Q: What is the target?

A: A formylmethanofuran dehydrogenase subunit E domain-containing protein from Armatimonadota, possibly just one domain of it. The site spans strands, loops and helical residues, including the chain's C-terminal stretch. All structures and binding effects here are computed, not measured.

Q: The target sequence is: MEEKALDWESIRGFHGHLGPWLVIGMKIGWAALEELKARPHFGIEVTAWCPDAPPPSCMVDGLQWSTGATYGKRNIVLKPSDAFRVQVRNKDTGETIVATLHPQTPANVKQWFDTLGDEASSQKVWNTPNDELFTLAPSVP

The starting binder, a nanobody, is: EVQLVESGGGLVQAGGSLRLSCVASGIDVAIYALAWYRQPPGNERDWVATITQLRIKYADSVKGRFTVSRDNAKNTLYLQMNSLEPEDTATYYCWDVYNQIWGQGTLVTVSS

Numbering is sequential along each chain, and each design modifies the best design so far. Binder Gln53 rests on target Pro138, Lys57 forms a salt bridge with target Asp131, and Tyr98 contacts target Val140 while its backbone hydrogen-bonds to target Arg85. Gain, loss or no change from Gln53Ala, Lys57Ser and Tyr98Pro?

A: A predicted loss. Ser57 trades the salt bridge for a hydrogen bond, while Ala53 and Pro98 keep the old contacts. No single swap clearly explains the drop.

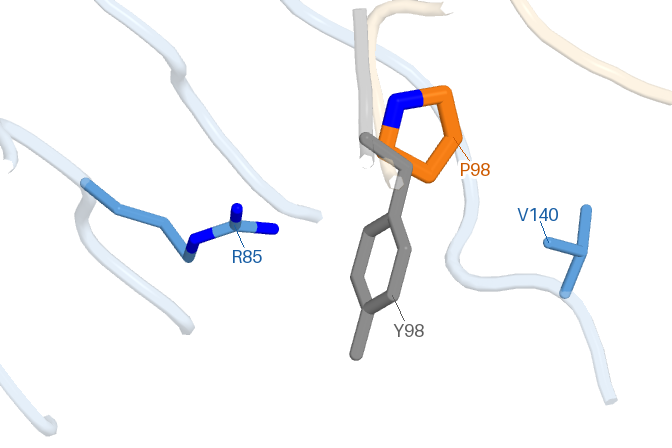
Tyr98Pro beside target Arg85 and Val140, with the old side chain gray, the new one orange and the target blue, as in all close-ups. In every panel, a dashed line is a polar contact in that particular model; only those that persist from model to model count as bonds in the text.

Q: Binder Arg55 pairs with target Glu35, Tyr98 meets target Arg85 and Val140, and Gln100 grazes target Ala83, Arg85 and Thr100. Predict the consequence of Arg55Leu, Tyr98Trp and Gln100Lys for target engagement.

A: Much weaker predicted engagement, with no reliable pose. Leucine cannot form the salt bridge, and Lys100 may repel target Arg85.

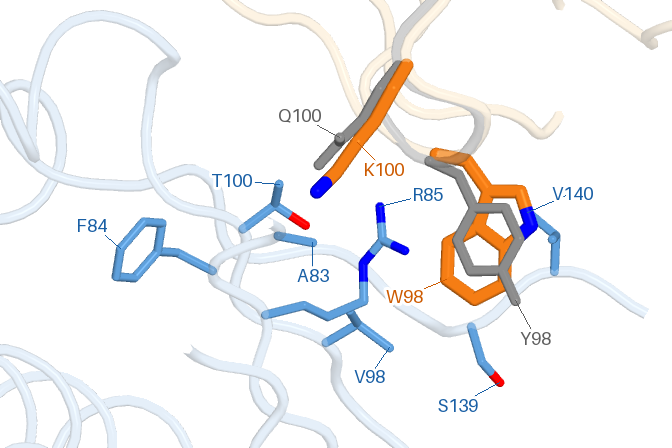
Tyr98Trp and Gln100Lys overlaid on the earlier pose, near target Ala83, Arg85, Thr100 and Val140.

Q: Binder Ile31 touches target Val140, Thr52 sits against target Ala137, and Arg55 pairs with target Glu35. Should Ile31Leu, Thr52Tyr and Arg55Ser be avoided?

A: As a set, yes; predicted binding drops sharply and placement is uncertain. Tyrosine may crowd the target strand, and serine gives up the charge pairing.

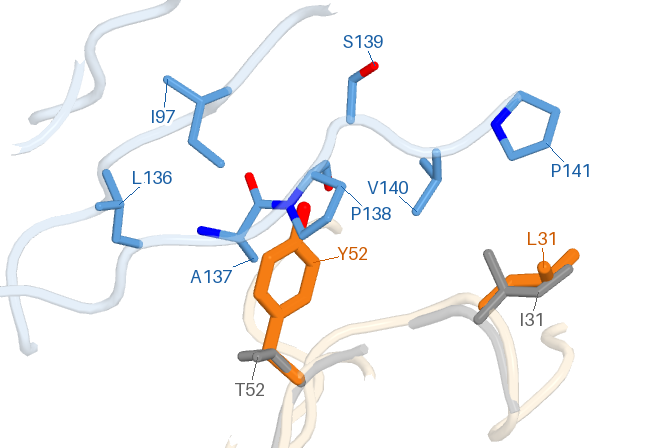
Thr52Tyr and Ile31Leu overlaid on the earlier pose, near target Ala137 and Val140.

Q: Binder Ile31 contacts target Val140, Leu54 lies against target Glu35 and Pro138, and Trp95 covers target Pro103. Gain, loss or no change from Ile31Arg, Leu54Arg and Trp95Leu?

A: A large predicted loss, without a dependable pose. Charging two greasy positions while removing an aromatic ring plausibly erodes hydrophobic packing.

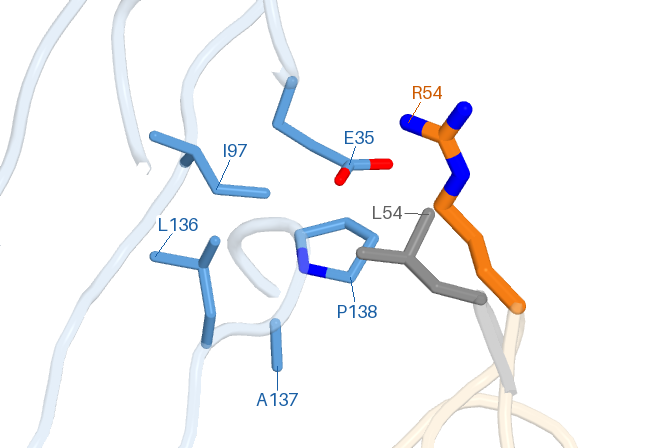
Leu54Arg overlaid on the earlier pose, near target Glu35, Ile97 and Pro138.

Q: Binder Ala59 hardly reaches target Glu132, and Tyr98 meets target Arg85 and Val140. What do Ala59Tyr and Tyr98Gln do to engagement?

A: They are predicted to strengthen it, and both carry forward. Tyr59 lies against target Glu132, probably adding surface alanine cannot cover. Gln98 keeps both contacts, suggesting that position needs no ring. Binder Tyr37 also settles against target His102.

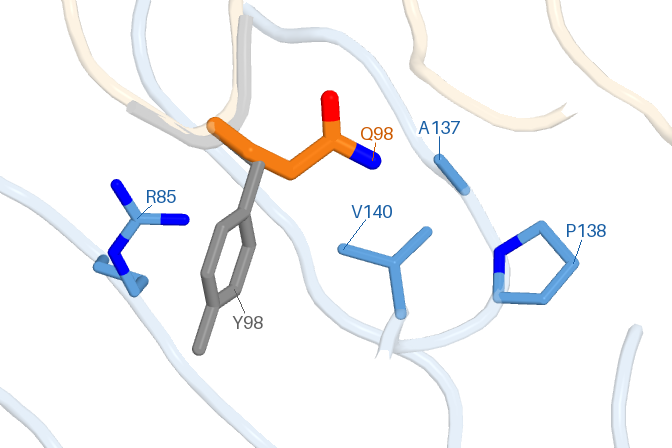
Tyr98Gln beside target Arg85 and Val140.

Q: Binder Ile31 now skims target Val140 and Pro141, Leu54 contacts target Glu35 and Pro138, and Tyr59 meets target Glu132. Should Ile31Pro, Leu54Gly and Tyr59Pro be avoided?

A: Together, yes; modelled binding falls steeply. Pro31 contacts target Val140, and hydrogen bonds appear to the target's terminal backbone, but Gly54 and Pro59 lose steady contact. That lost packing probably outweighs the additions.

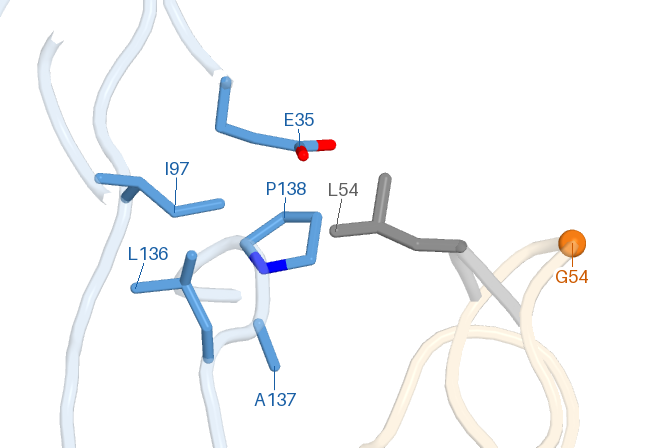
Leu54Gly beside target Glu35, Ile97 and Pro138.

Q: Binder Thr52 rests on target Ala137, and Gln98 meets target Arg85 and Val140. Gain, loss or no change from Thr52Tyr and Gln98Ala?

A: A large predicted loss, with no trustworthy pose. Both designs containing Tyr52 behave this way, hinting at limited room, though neither isolates it.

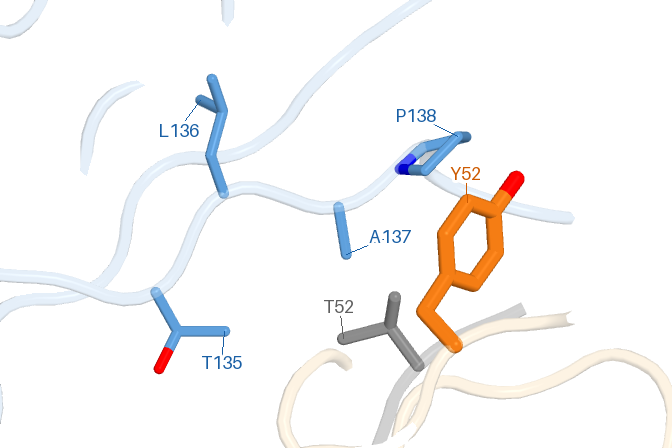
Thr52Tyr beside target Thr135, Ala137 and Pro138.

Q: Binder Ala33 brushes target Ala137, and Arg55 pairs with target Glu35. Predict the consequence of Ala33Gly and Arg55Lys.

A: Probably weaker engagement. Gly33 has no steady contact, and Lys55 only grazes target Glu35. Lysine keeps the charge but may hold the carboxylate less consistently than arginine's forked tip.

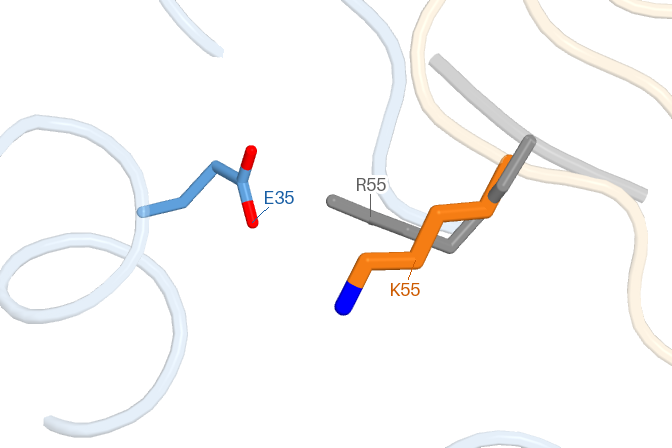
Arg55Lys beside target Glu35.

Q: Binder Tyr32 contacts target Val140, Gln53 now only brushes target Pro138, and Gln100 grazes target Ala83, Arg85 and Thr100. Should Tyr32His, Gln53Arg and Gln100Met be avoided?

A: No, they boost predicted binding, and all are kept. His32 retains its contact, Arg53 lies along target Pro138 and hydrogen-bonds to the backbone of target Ser139, and Met100 rests on target Ala83. Binder Ile31 also regains firm contact with target Val140. Long, flexible side chains seem to turn glancing contacts into fuller ones, though the credit cannot be divided.

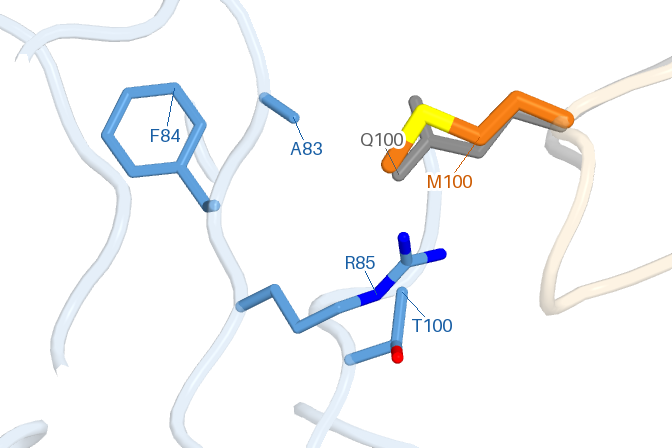
Gln100Met beside target Ala83, Arg85 and Thr100.

Q: Binder Thr50 touches target Thr135, and Tyr59 meets target Glu132. Val97 sits against target Thr100 and Thr135, its backbone bonded to target Arg85. Gain, loss or no change from Thr50Val, Tyr59Asn and Val97Leu?

A: A large predicted loss, leaving the pose uncertain. Leucine may fit poorly between the threonines, while the other swaps remove a hydroxyl and a broad ring.

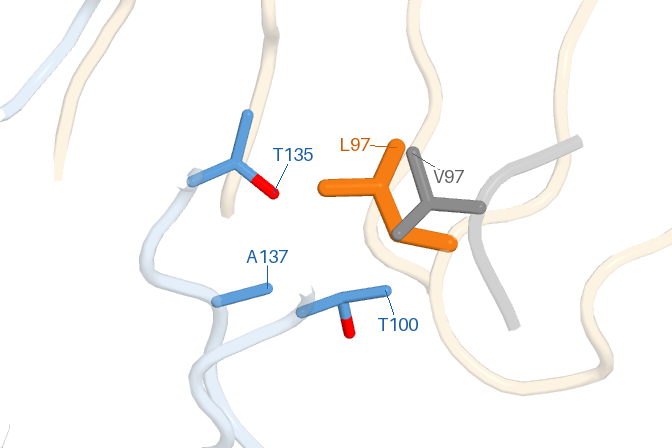
Val97Leu beside target Thr100, Thr135 and Ala137.

Q: Binder Arg53 engages target Pro138 and Ser139, Leu54 contacts target Glu35 and Pro138, and Arg55 pairs with target Glu35. What do Arg53His, Leu54Phe and Arg55Gly mean for engagement?

A: It is predicted to be much weaker, with no settled pose. Removing both arginines and enlarging the residue between them likely disrupts this CDR2 patch.

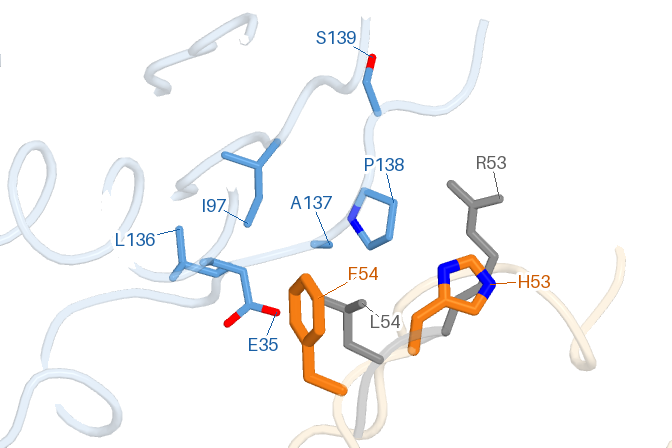
Leu54Phe and Arg53His beside target Glu35, Pro138 and Ser139.

Q: Binder Thr50 rests on target Thr135, and Tyr59 on target Glu132. Should Thr50Lys and Tyr59Phe be avoided?

A: As a pair, yes; predicted binding plunges and no convincing pose emerges. Lysine may be too long for this spot, although losing tyrosine's hydroxyl could also matter.

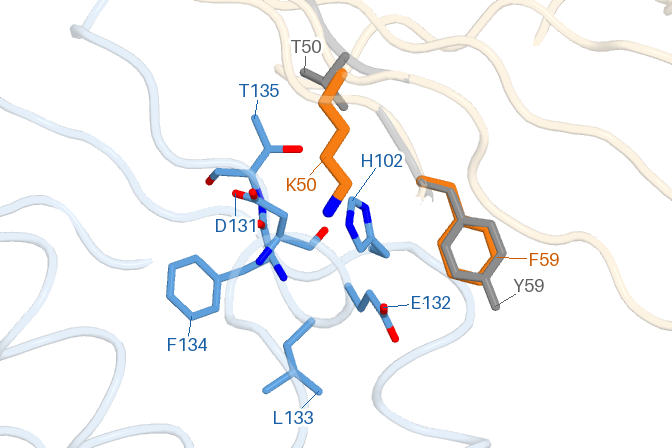
Thr50Lys and Tyr59Phe overlaid on the earlier pose, near target Asp131, Glu132 and Thr135.

Q: Binder Thr50 and Thr52 contact target Thr135 and Ala137 respectively, and Arg53 engages target Pro138 and Ser139. Gain, loss or no change from Thr50Val, Thr52Ser and Arg53Lys?

A: A large predicted loss. Val50 keeps its contact, but Ser52 and Lys53 merely skim the target, and binder Val97 leaves both target threonines. New hydrogen bonds to target Gln104 and Asp131 suggest a shifted pose, so even conservative swaps may upset this fit.

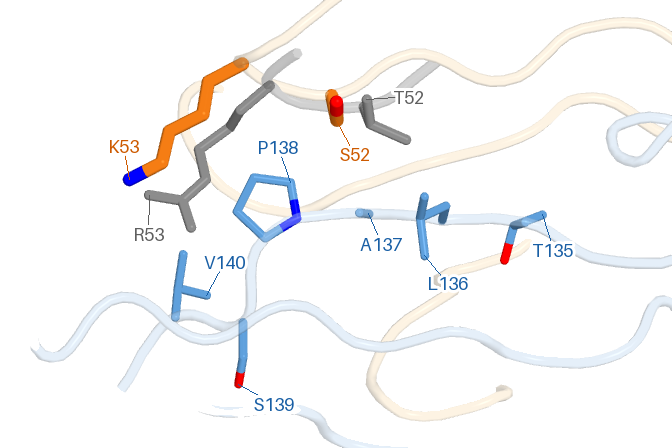
Thr52Ser and Arg53Lys beside target Ala137, Pro138 and Ser139.

Q: Binder Arg53 engages target Pro138 and Ser139, Arg55 pairs with target Glu35, and Trp95 covers target Pro103. Predict the consequence of Arg53Lys, Arg55Lys and Trp95Tyr.

A: Probably weaker engagement. Lys55 forms the salt bridge here and Tyr95 still meets the proline, but Lys53 loses steady contact. Position 53 appears to need more than positive charge.

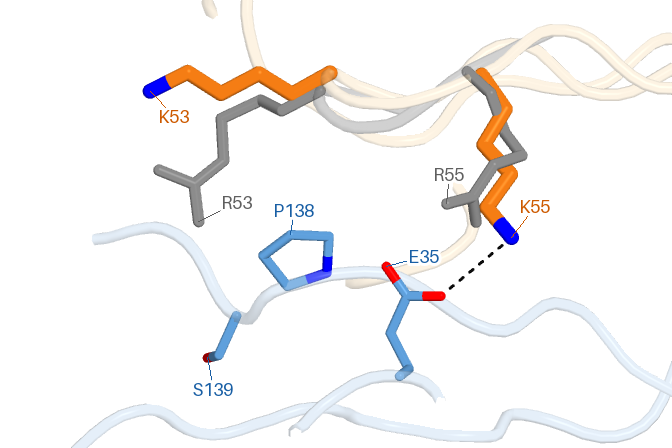
Arg53Lys and Arg55Lys beside target Glu35, Pro138 and Ser139.

Q: Binder Ile56 has no steady contact, Lys57 forms a salt bridge with target Asp131, and Gln98 meets target Arg85 and Val140. Should Ile56Pro, Lys57Ser and Gln98Asp be avoided?

A: No, predicted binding improves, and all are kept. Pro56 still lacks steady contact, Ser57 touches target Asp131 without a salt bridge, and Asp98 preserves both contacts. The contacts don't explain the gain; proline may stiffen CDR2, or aspartate may suit the nearby positive charge of target Arg85.

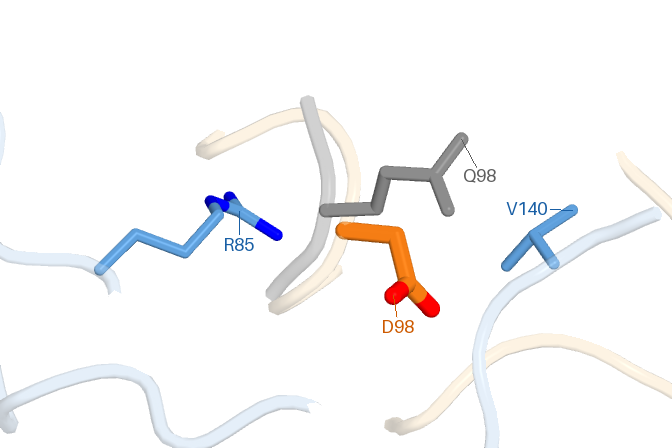
Gln98Asp beside target Arg85 and Val140.

Q: Binder Ala33 grazes target Thr135 and Ala137, Arg55 pairs with target Glu35, and Tyr59 meets target Glu132. Gain, loss or no change from Ala33Ser, Arg55Thr and Tyr59Gly?

A: A large predicted loss. Ser33 only brushes target Ala137, Thr55 and Gly59 lose steady contact, and binder Arg53 leaves target Pro138. Binder Asp60 also approaches target Glu132, so repulsion may compound the missing contacts.

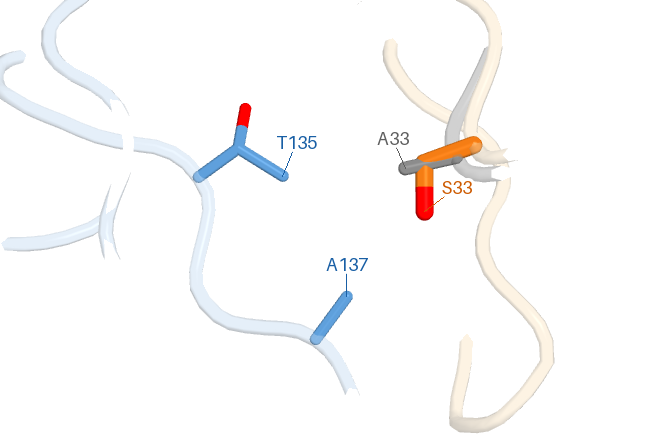
Ala33Ser beside target Thr135 and Ala137.

Q: Which design is best overall?

A: The one carrying Tyr32His, Gln53Arg, Ile56Pro, Lys57Ser, Ala59Tyr, Tyr98Asp and Gln100Met. It is predicted to bind far better than the start, with a confidently modelled interface.

Its sequence is: EVQLVESGGGLVQAGGSLRLSCVASGIDVAIHALAWYRQPPGNERDWVATITRLRPSYYDSVKGRFTVSRDNAKNTLYLQMNSLEPEDTATYYCWDVDNMIWGQGTLVTVSS

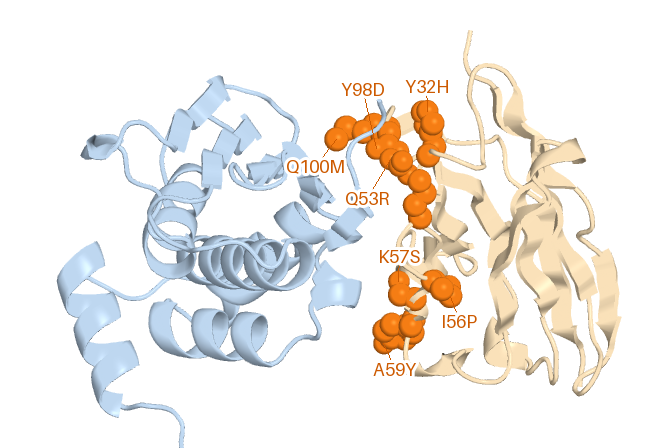
The final complex, target pale blue and binder pale orange, with side chains that differ from the start as orange spheres.

Q: What does this target want from a binder?

A: The predictions favor a close-fitting CDR2: compact threonines at 50 and 52 against target Thr135 and Ala137, Arg53 reaching target Pro138 and Ser139, hydrophobic Leu54 beside that proline, Arg55 pairing with target Glu35, and Tyr59 against target Glu132.

In CDR3, they favor compact Val97, nonpolar Met100 on target Ala83, and backbone bonds from 97 and 98 to target Arg85, with glutamine or aspartate serving at 98. Binder Ile31 and His32 cover target Val140, while aromatic Tyr37, Trp47, Trp95 and Trp102 surround target His102 and Pro103. The salt bridge from binder position 57 appears dispensable.

They disfavor bulk at binder positions 50 and 52, lysine at 53, and replacing Leu54, Arg55 or Tyr59. Since every design combines swaps, these preferences remain inferences.